# Fitting a nanobody to a Cyanovirin-N domain

An aspartate stands out in this binding site, a negative charge on a strand with two tyrosines before it and a valine and a phenylalanine after it. It belongs to the target, a Cyanovirin-N domain-containing protein from Diaporthales. Every structure and every change in binding described here comes from computation, with nothing measured in the laboratory.

Target sequence: MQVSSIITAITLALSGTTLATDGFLDSCSNFTLTDLNGVRGRSPILTATCKLNETTMWSELNLNNCLGWSAIDCSFIFPPSGGFTDSVTGCNNTFYGGDEHFGENFGCYGPCTDSNPDEYYDVFTLNSIIGNTDGSLSC

Starting nanobody: QWQLVESGGGLVQAGGSLRLSCTASGFTGIINVMGWYRQTAGNEREWVAFIGYRGRTEYADSVKGRFTISRDNAKNTVYLQMNSLKPEDTAVYYCAALGRGLDPISWGQGTPVTVSS

Modelled complex:
Amino acid sequence: MQVSSIITAITLALSGTTLATDGFLDSCSNFTLTDLNGVRGRSPILTATCKLNETTMWSELNLNNCLGWSAIDCSFIFPPSGGFTDSVTGCNNTFYGGDEHFGENFGCYGPCTDSNPDEYYDVFTLNSIIGNTDGSLSC
Amino acid sequence: QWQLVESGGGLVQAGGSLRLSCTASGFTGIINVMGWYRQTAGNEREWVAFIGYRGRTEYADSVKGRFTISRDNAKNTVYLQMNSLKPEDTAVYYCAALGRGLDPISWGQGTPVTVSS
Repeated sequence: MQVSSIITAITLALSGTTLATDGFLDSCSNFTLTDLNGVRGRSPILTATCKLNETTMWSELNLNNCLGWSAIDCSFIFPPSGGFTDSVTGCNNTFYGGDEHFGENFGCYGPCTDSNPDEYYDVFTLNSIIGNTDGSLSC
Repeated sequence: QWQLVESGGGLVQAGGSLRLSCTASGFTGIINVMGWYRQTAGNEREWVAFIGYRGRTEYADSVKGRFTISRDNAKNTVYLQMNSLKPEDTAVYYCAALGRGLDPISWGQGTPVTVSS
């Protein structure tokens, strides 16, 4: 039943899309976010331990696969179009309160082609696009 | 010296509307991101909404579809139009500013909102 197993996994992933839309902060913990300044050849990597039934799983997520940057809009975009890390500088993860607010003010400075400051700072709330699909971080 | 000055809070019945305003008085730069947080007694502040300089918005799930954030960049002013208010929206609402040359979050003094049932 190889096809049934694949269909079951796809069905579980589709069922997990509901959890992804509700945000990873509801079912994940022990967060880290590395490489915030876009080191050459690297992107910010989010790691967490996420619930799967009565157990937990560790996973990581490359944020460059989740967000893009638009120099026309001077902001992050979702879904991504070619990522953001080649465009931005000075990323930070600022949040107020405990870890239940992790990634609330993920922010970077990026280019803006249609106006004249050299860079614009924008924030994006990671919980709005990152979820827990069967124990794994996903966007 | 500059400051964030909120206004527009008050008492309103459930289902009603209020419009909050916040002006960055005396600031001479560009405020990239402005937004709103709120706080109930005994709890930490919680995020409500952000707006970027070019108008990109984000909302907490609890307010999507009911609240609208907007800004007037010429006045360094952010607005929060709150519609279909519920008793759980009762809080002190704080204006926030983020960007280069600011602390991680610069805060106003807050404006209380009470939604009666």

Numbering runs sequentially along each chain, without an antibody scheme. The aspartate is target D122, within the stretch from E119 to T125 that all three of the binder's CDR loops meet. The binder's framework also reaches target Y96 and N105. Every mutation is in the binder, and each mutant is made from the running best and compared with it.

## The loops around target Y120 and Y121

What does R54→F do? In CDR2, R54 rests against target C74 and Y120.

Result: The mutant is expected to be a weaker binder, and the starting design stays. It has no reliable modelled pose, but a rigid ring may be a poor substitute for a flexible, positive side chain on this acidic surface.

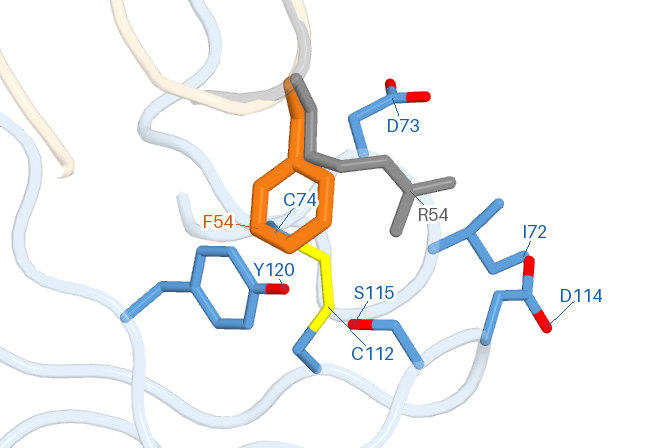
R54→F, laid onto the earlier design's pose near target C74, D114 and Y120, with the old side chain gray, the new one orange and target residues blue. Only one of the repeated predictions is pictured each time, with dashes for its possible hydrogen bonds; the text goes by what most predictions agree on, which may be fewer bonds.

What about I30→F, at a CDR1 position with no consistent target contact?

Result: Weaker binding is expected, so I30 stays. The mutant cannot be placed with confidence, and the contacts offer no explanation.

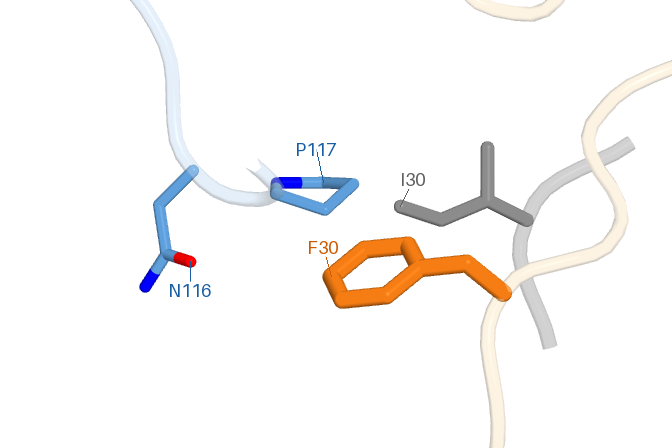
I30→F, with target N116 and P117.

How does L98→F fare? In CDR3, L98 only grazes target N105, Y121 and V123.

Result: This is expected to be a stronger binder, and it becomes the running best. F98 packs against target Y121, suggesting that a broad aromatic ring meets the tyrosine better than leucine does. Elsewhere, binder I105 gains contact with target Y96 as binder R45 loses it, and binder R54 leaves target C74.

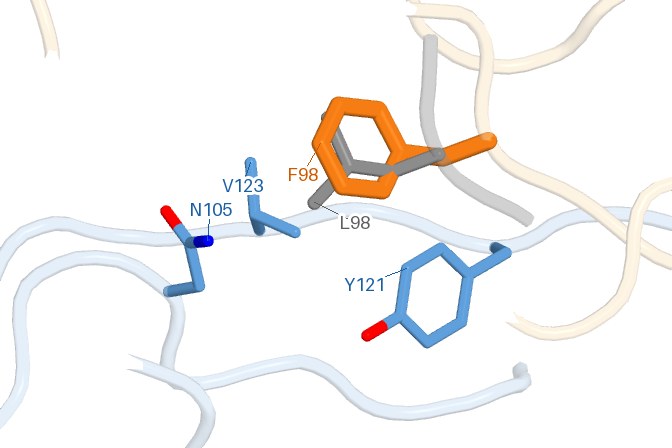
L98→F, with target N105, Y121 and V123.

What follows from V33→I, where the CDR1 valine lies against target D122 and V123?

Result: A much weaker binder is expected, and V33 is kept. No dependable pose emerges. Isoleucine adds just one carbon, so the space against this strand is probably tight.

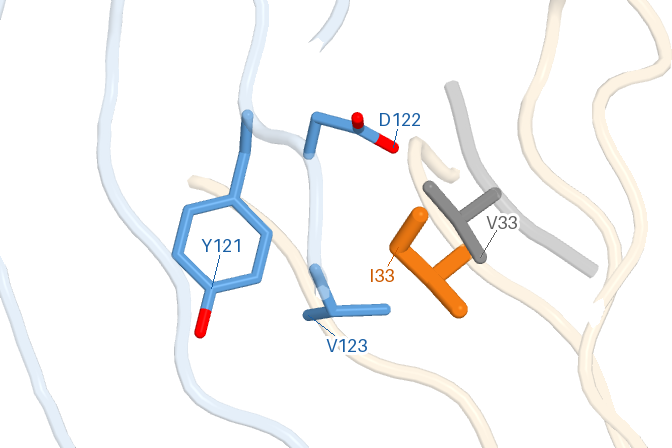
V33→I, with target Y121, D122 and V123.

How does R100→W change things? In the running best, this CDR3 arginine lightly touches target Y109, D118 and E119.

Result: The mutant is expected to bind more weakly and is dropped. Its placement is uncertain, though removing a positive charge near two acidic residues may sacrifice some attraction.

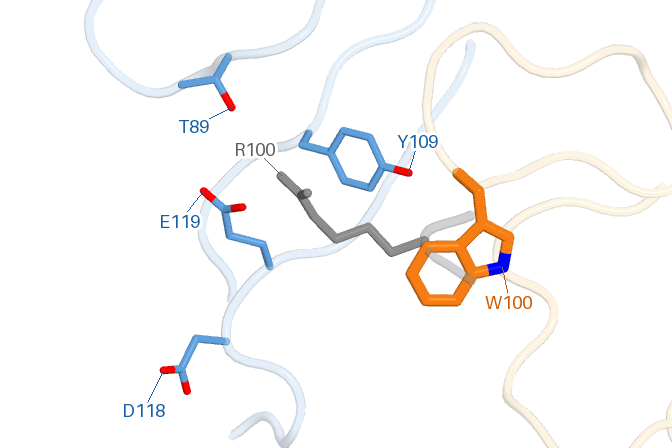
R100→W, with target Y109, D118 and E119.

What happens next door with G99→M, where the glycine brushes target Y109 and Y121?

Result: The expectation is a weaker binder, with no settled pose, so G99 remains. The loop may need glycine's backbone freedom, or it may lack room for a side chain.

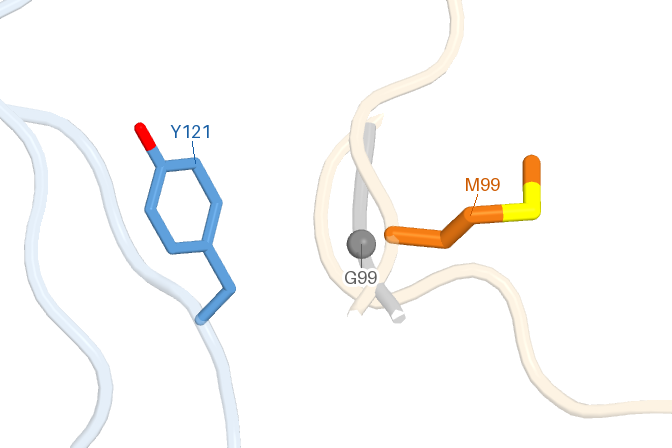
G99→M, with target Y121.

What is the effect of F98→S + D103→L in CDR3? F98 leans on target Y121, while D103 scarcely reaches target Y109.

Result: The pair is expected to make a much weaker binder and is discarded. Losing the ring against Y121 is a plausible cause, but there is no trustworthy pose and neither mutation is tested alone.

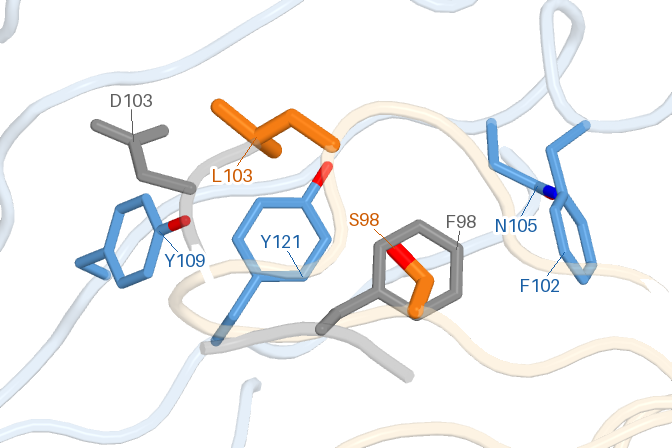
F98→S + D103→L, with target N105, Y109 and Y121.

## The CDR2 arginines

What does R54→I do? In the running best, R54 forms a hydrogen bond to the backbone of target I72 and a salt bridge with target D114.

Result: Much weaker binding is expected, and R54 stays. The pose is unresolved. Neither isoleucine nor the earlier phenylalanine can make these polar contacts, which may explain why both fall short.

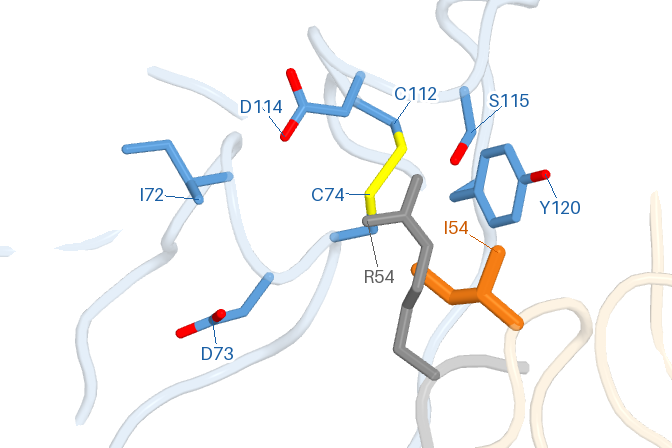
R54→I, with target I72, C74, D114 and Y120.

How does R54→K + R56→V compare? R54 holds target I72 and D114, while R56 forms a salt bridge with target D122, hydrogen-bonds to the V123 backbone and lies against F124.

Result: This mutant is also expected to be a much weaker binder, so both arginines remain. It yields no reliable pose. Lysine keeps the charge but has fewer hydrogen-bonding options, and valine gives up both charge and reach, so either mutation could be responsible.

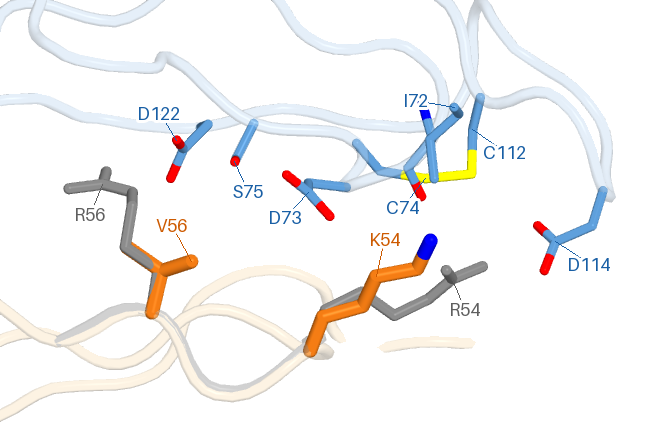
R54→K + R56→V, laid onto the earlier design's pose, with target I72, D114 and D122.

## Target Y96 and the CDR1 face

What comes of I105→T, where the CDR3 isoleucine sits against target Y96?

Result: It is expected to be a weaker binder and is not kept. Its position on the target is unclear, but a polar hydroxyl probably suits the tyrosine ring less well than a purely hydrocarbon side chain.

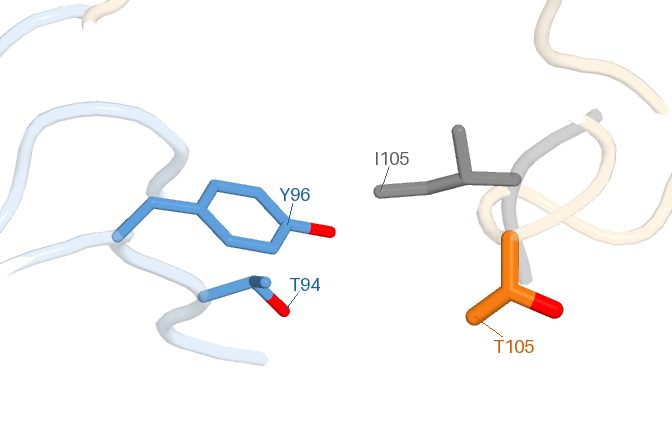
I105→T, laid onto the earlier design's pose, with target T94 and Y96.

What about N32→F + V33→I? N32 touches target Y120 and Y121 and hydrogen-bonds to the Y121 backbone, while V33 meets target D122 and V123.

Result: A weaker binder is expected, again without a firm pose, and the running best stands. The loss is smaller than with V33→I alone, so the mutation at 32 may offset part of it.

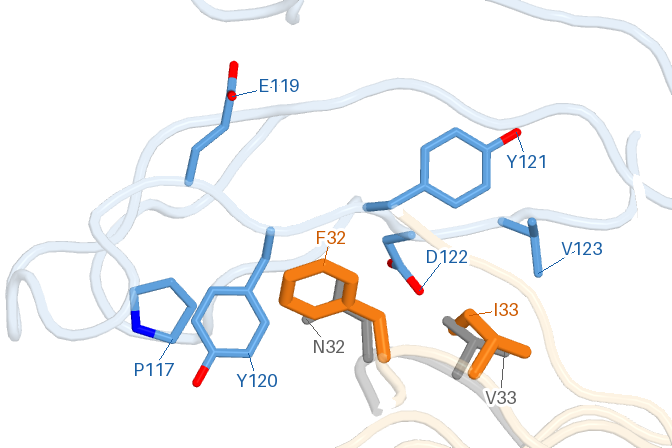
N32→F + V33→I, with target Y120, Y121, D122 and V123.

How does I30→R + I105→V fare? I30 now skims target Y120, and I105 rests on target Y96.

Result: The mutant is expected to be a stronger binder, and both mutations enter the running best. R30 forms a salt bridge with target D114 and both packs against and hydrogen-bonds to target Y120. V105 keeps only a light touch on Y96, and binder N32 loses its bond to the target backbone. The new contacts point to arginine, whose polar tip the earlier phenylalanine lacks, but neither mutation can be credited separately.

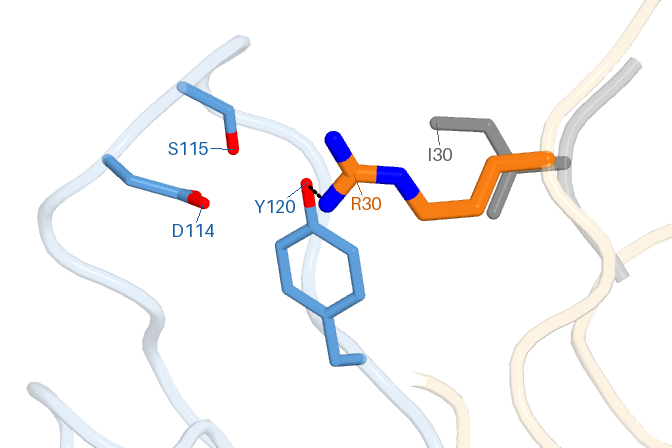
I30→R, with target D114, S115 and Y120.

What does V33→I do in this new background, where V33 lies against target D122?

Result: Once more a much weaker binder is expected, with no dependable pose, and valine stays. The repeat supports the idea that this position has little spare room.

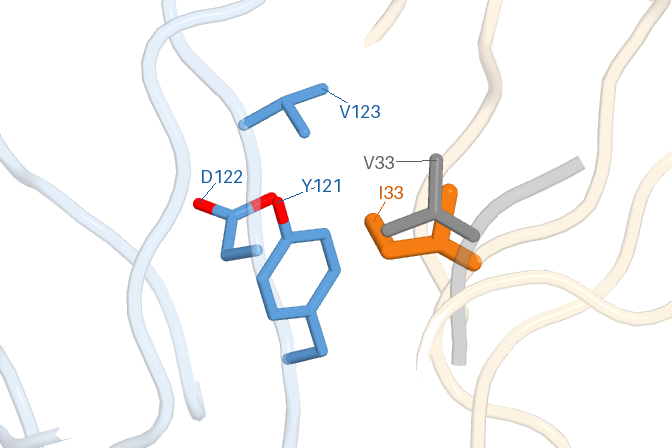
V33→I, with target Y121, D122 and V123.

## Along the target from Y120 to T125

What happens with G52→N, at a CDR2 glycine that makes no lasting target contact?

Result: This is expected to be a much stronger binder and becomes the running best. N52 packs against target D122 and hydrogen-bonds to it, so the short amide probably fills a gap while giving the carboxylate another partner. Binder V33 gains contact with target Y121, and binder Y53 and R54 with target Y120, although binder R30 loses its salt bridge to D114.

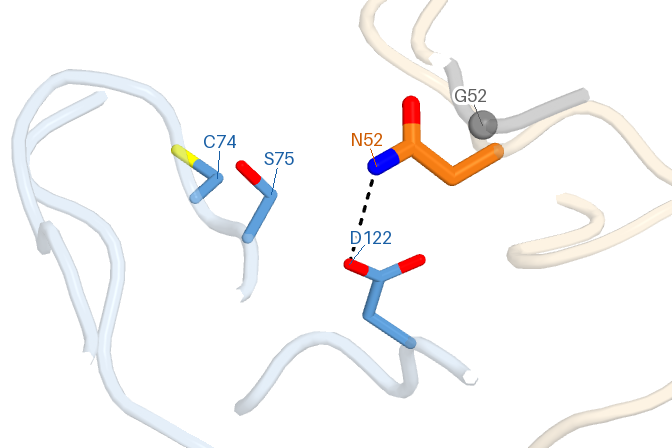
G52→N, with target C74, S75 and D122.

What does N32→F do by itself? In the current model, N32 contacts target Y120 and Y121 and again hydrogen-bonds to the Y121 backbone.

Result: Stronger binding is expected, and F32 is carried forward. It lies against both tyrosines, and binder R30 gains a hydrogen bond to target Y120. Aromatic packing seems to be worth more here than the lost backbone bond.

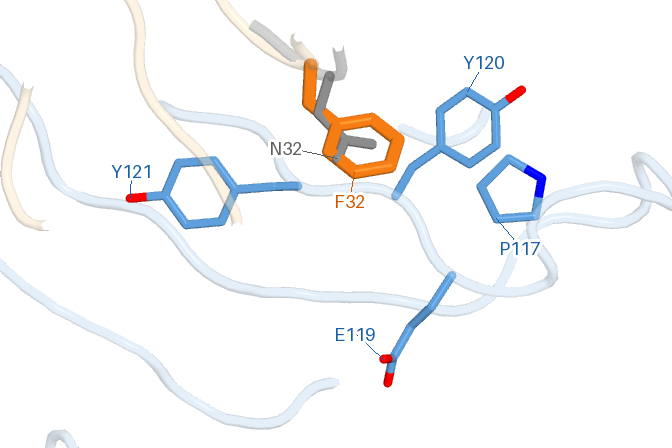
N32→F, with target E119, Y120 and Y121.

What is the effect of F32→I + Y53→M? F32 rests against target Y120 and Y121, and Y53 in CDR2 against Y120.

Result: The expectation is a much weaker binder, so both rings stay. I32 and M53 touch the same tyrosines as their predecessors, while binder R54 loses contact with Y120. Flat rings may cover this patch better than aliphatic chains do, though the loss cannot be assigned to either mutation.

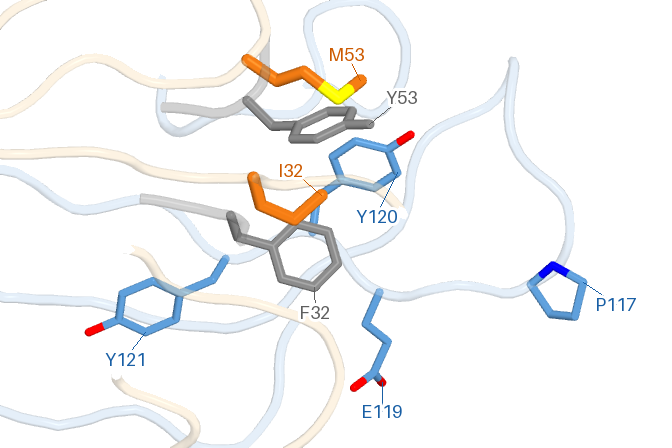
F32→I + Y53→M, with target E119, Y120 and Y121.

How does E58→Y fare? In CDR2, E58 sits against target T125 and hydrogen-bonds to both its side chain and its backbone.

Result: The mutant is expected to bind much more weakly, and E58 is retained. Y58 makes a hydrogen bond to target D122 but gives up T125. Binder N52 loses its packing against D122, and binder R56 trades its V123 bond and F124 contact for a bond to the backbone of target F76. The bulky ring appears to disturb a whole network of contacts.

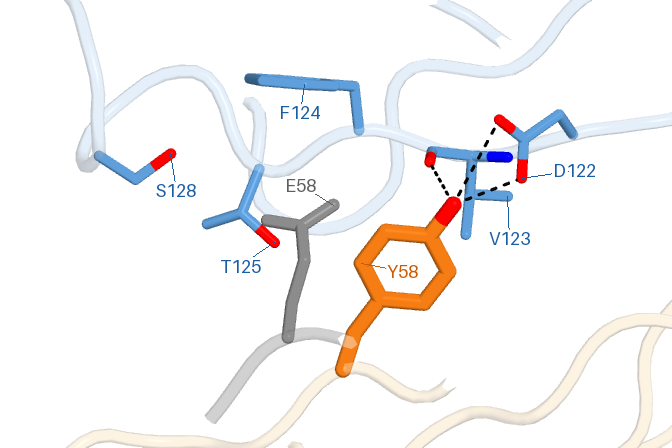
E58→Y, with target D122, V123, F124 and T125.

## The whole interface

The overall best design carries I30→R + N32→F + G52→N + L98→F + I105→V. It is expected to be a much stronger binder than the starting nanobody, and its interface is predicted with confidence.

Final sequence: QWQLVESGGGLVQAGGSLRLSCTASGFTGRIFVMGWYRQTAGNEREWVAFINYRGRTEYADSVKGRFTISRDNAKNTVYLQMNSLKPEDTAVYYCAAFGRGLDPVSWGQGTPVTVSS

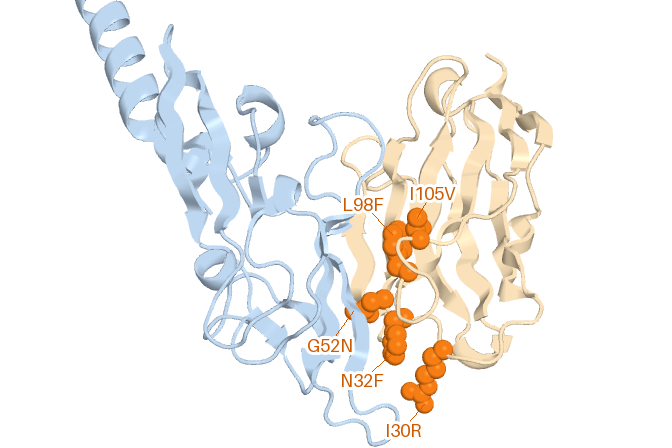
The whole final complex, with the target pale blue, the binder pale orange and the side chains that differ from the start as orange spheres.

The predictions favor aromatic rings against target Y120 and Y121, supplied by binder F32, Y53 and F98. Around target D122 they favor polar partners, with a short amide at binder position 52 and an arginine at 56, while binder E58 hydrogen-bonds to nearby target T125. Arginine also suits binder position 54, which reaches target I72 and D114, and position 100, near target E119. Binder R30 beside target Y120 and the nonpolar V105 on target Y96 are favored as a pair.

The predictions argue against enlarging binder V33 or G99, putting phenylalanine at 30 or threonine at 105, and trading the interface arginines for hydrophobic residues. They also disfavor stripping rings from the tyrosine patch, or setting a bulky tyrosine at 58 in place of the glutamate that holds target T125.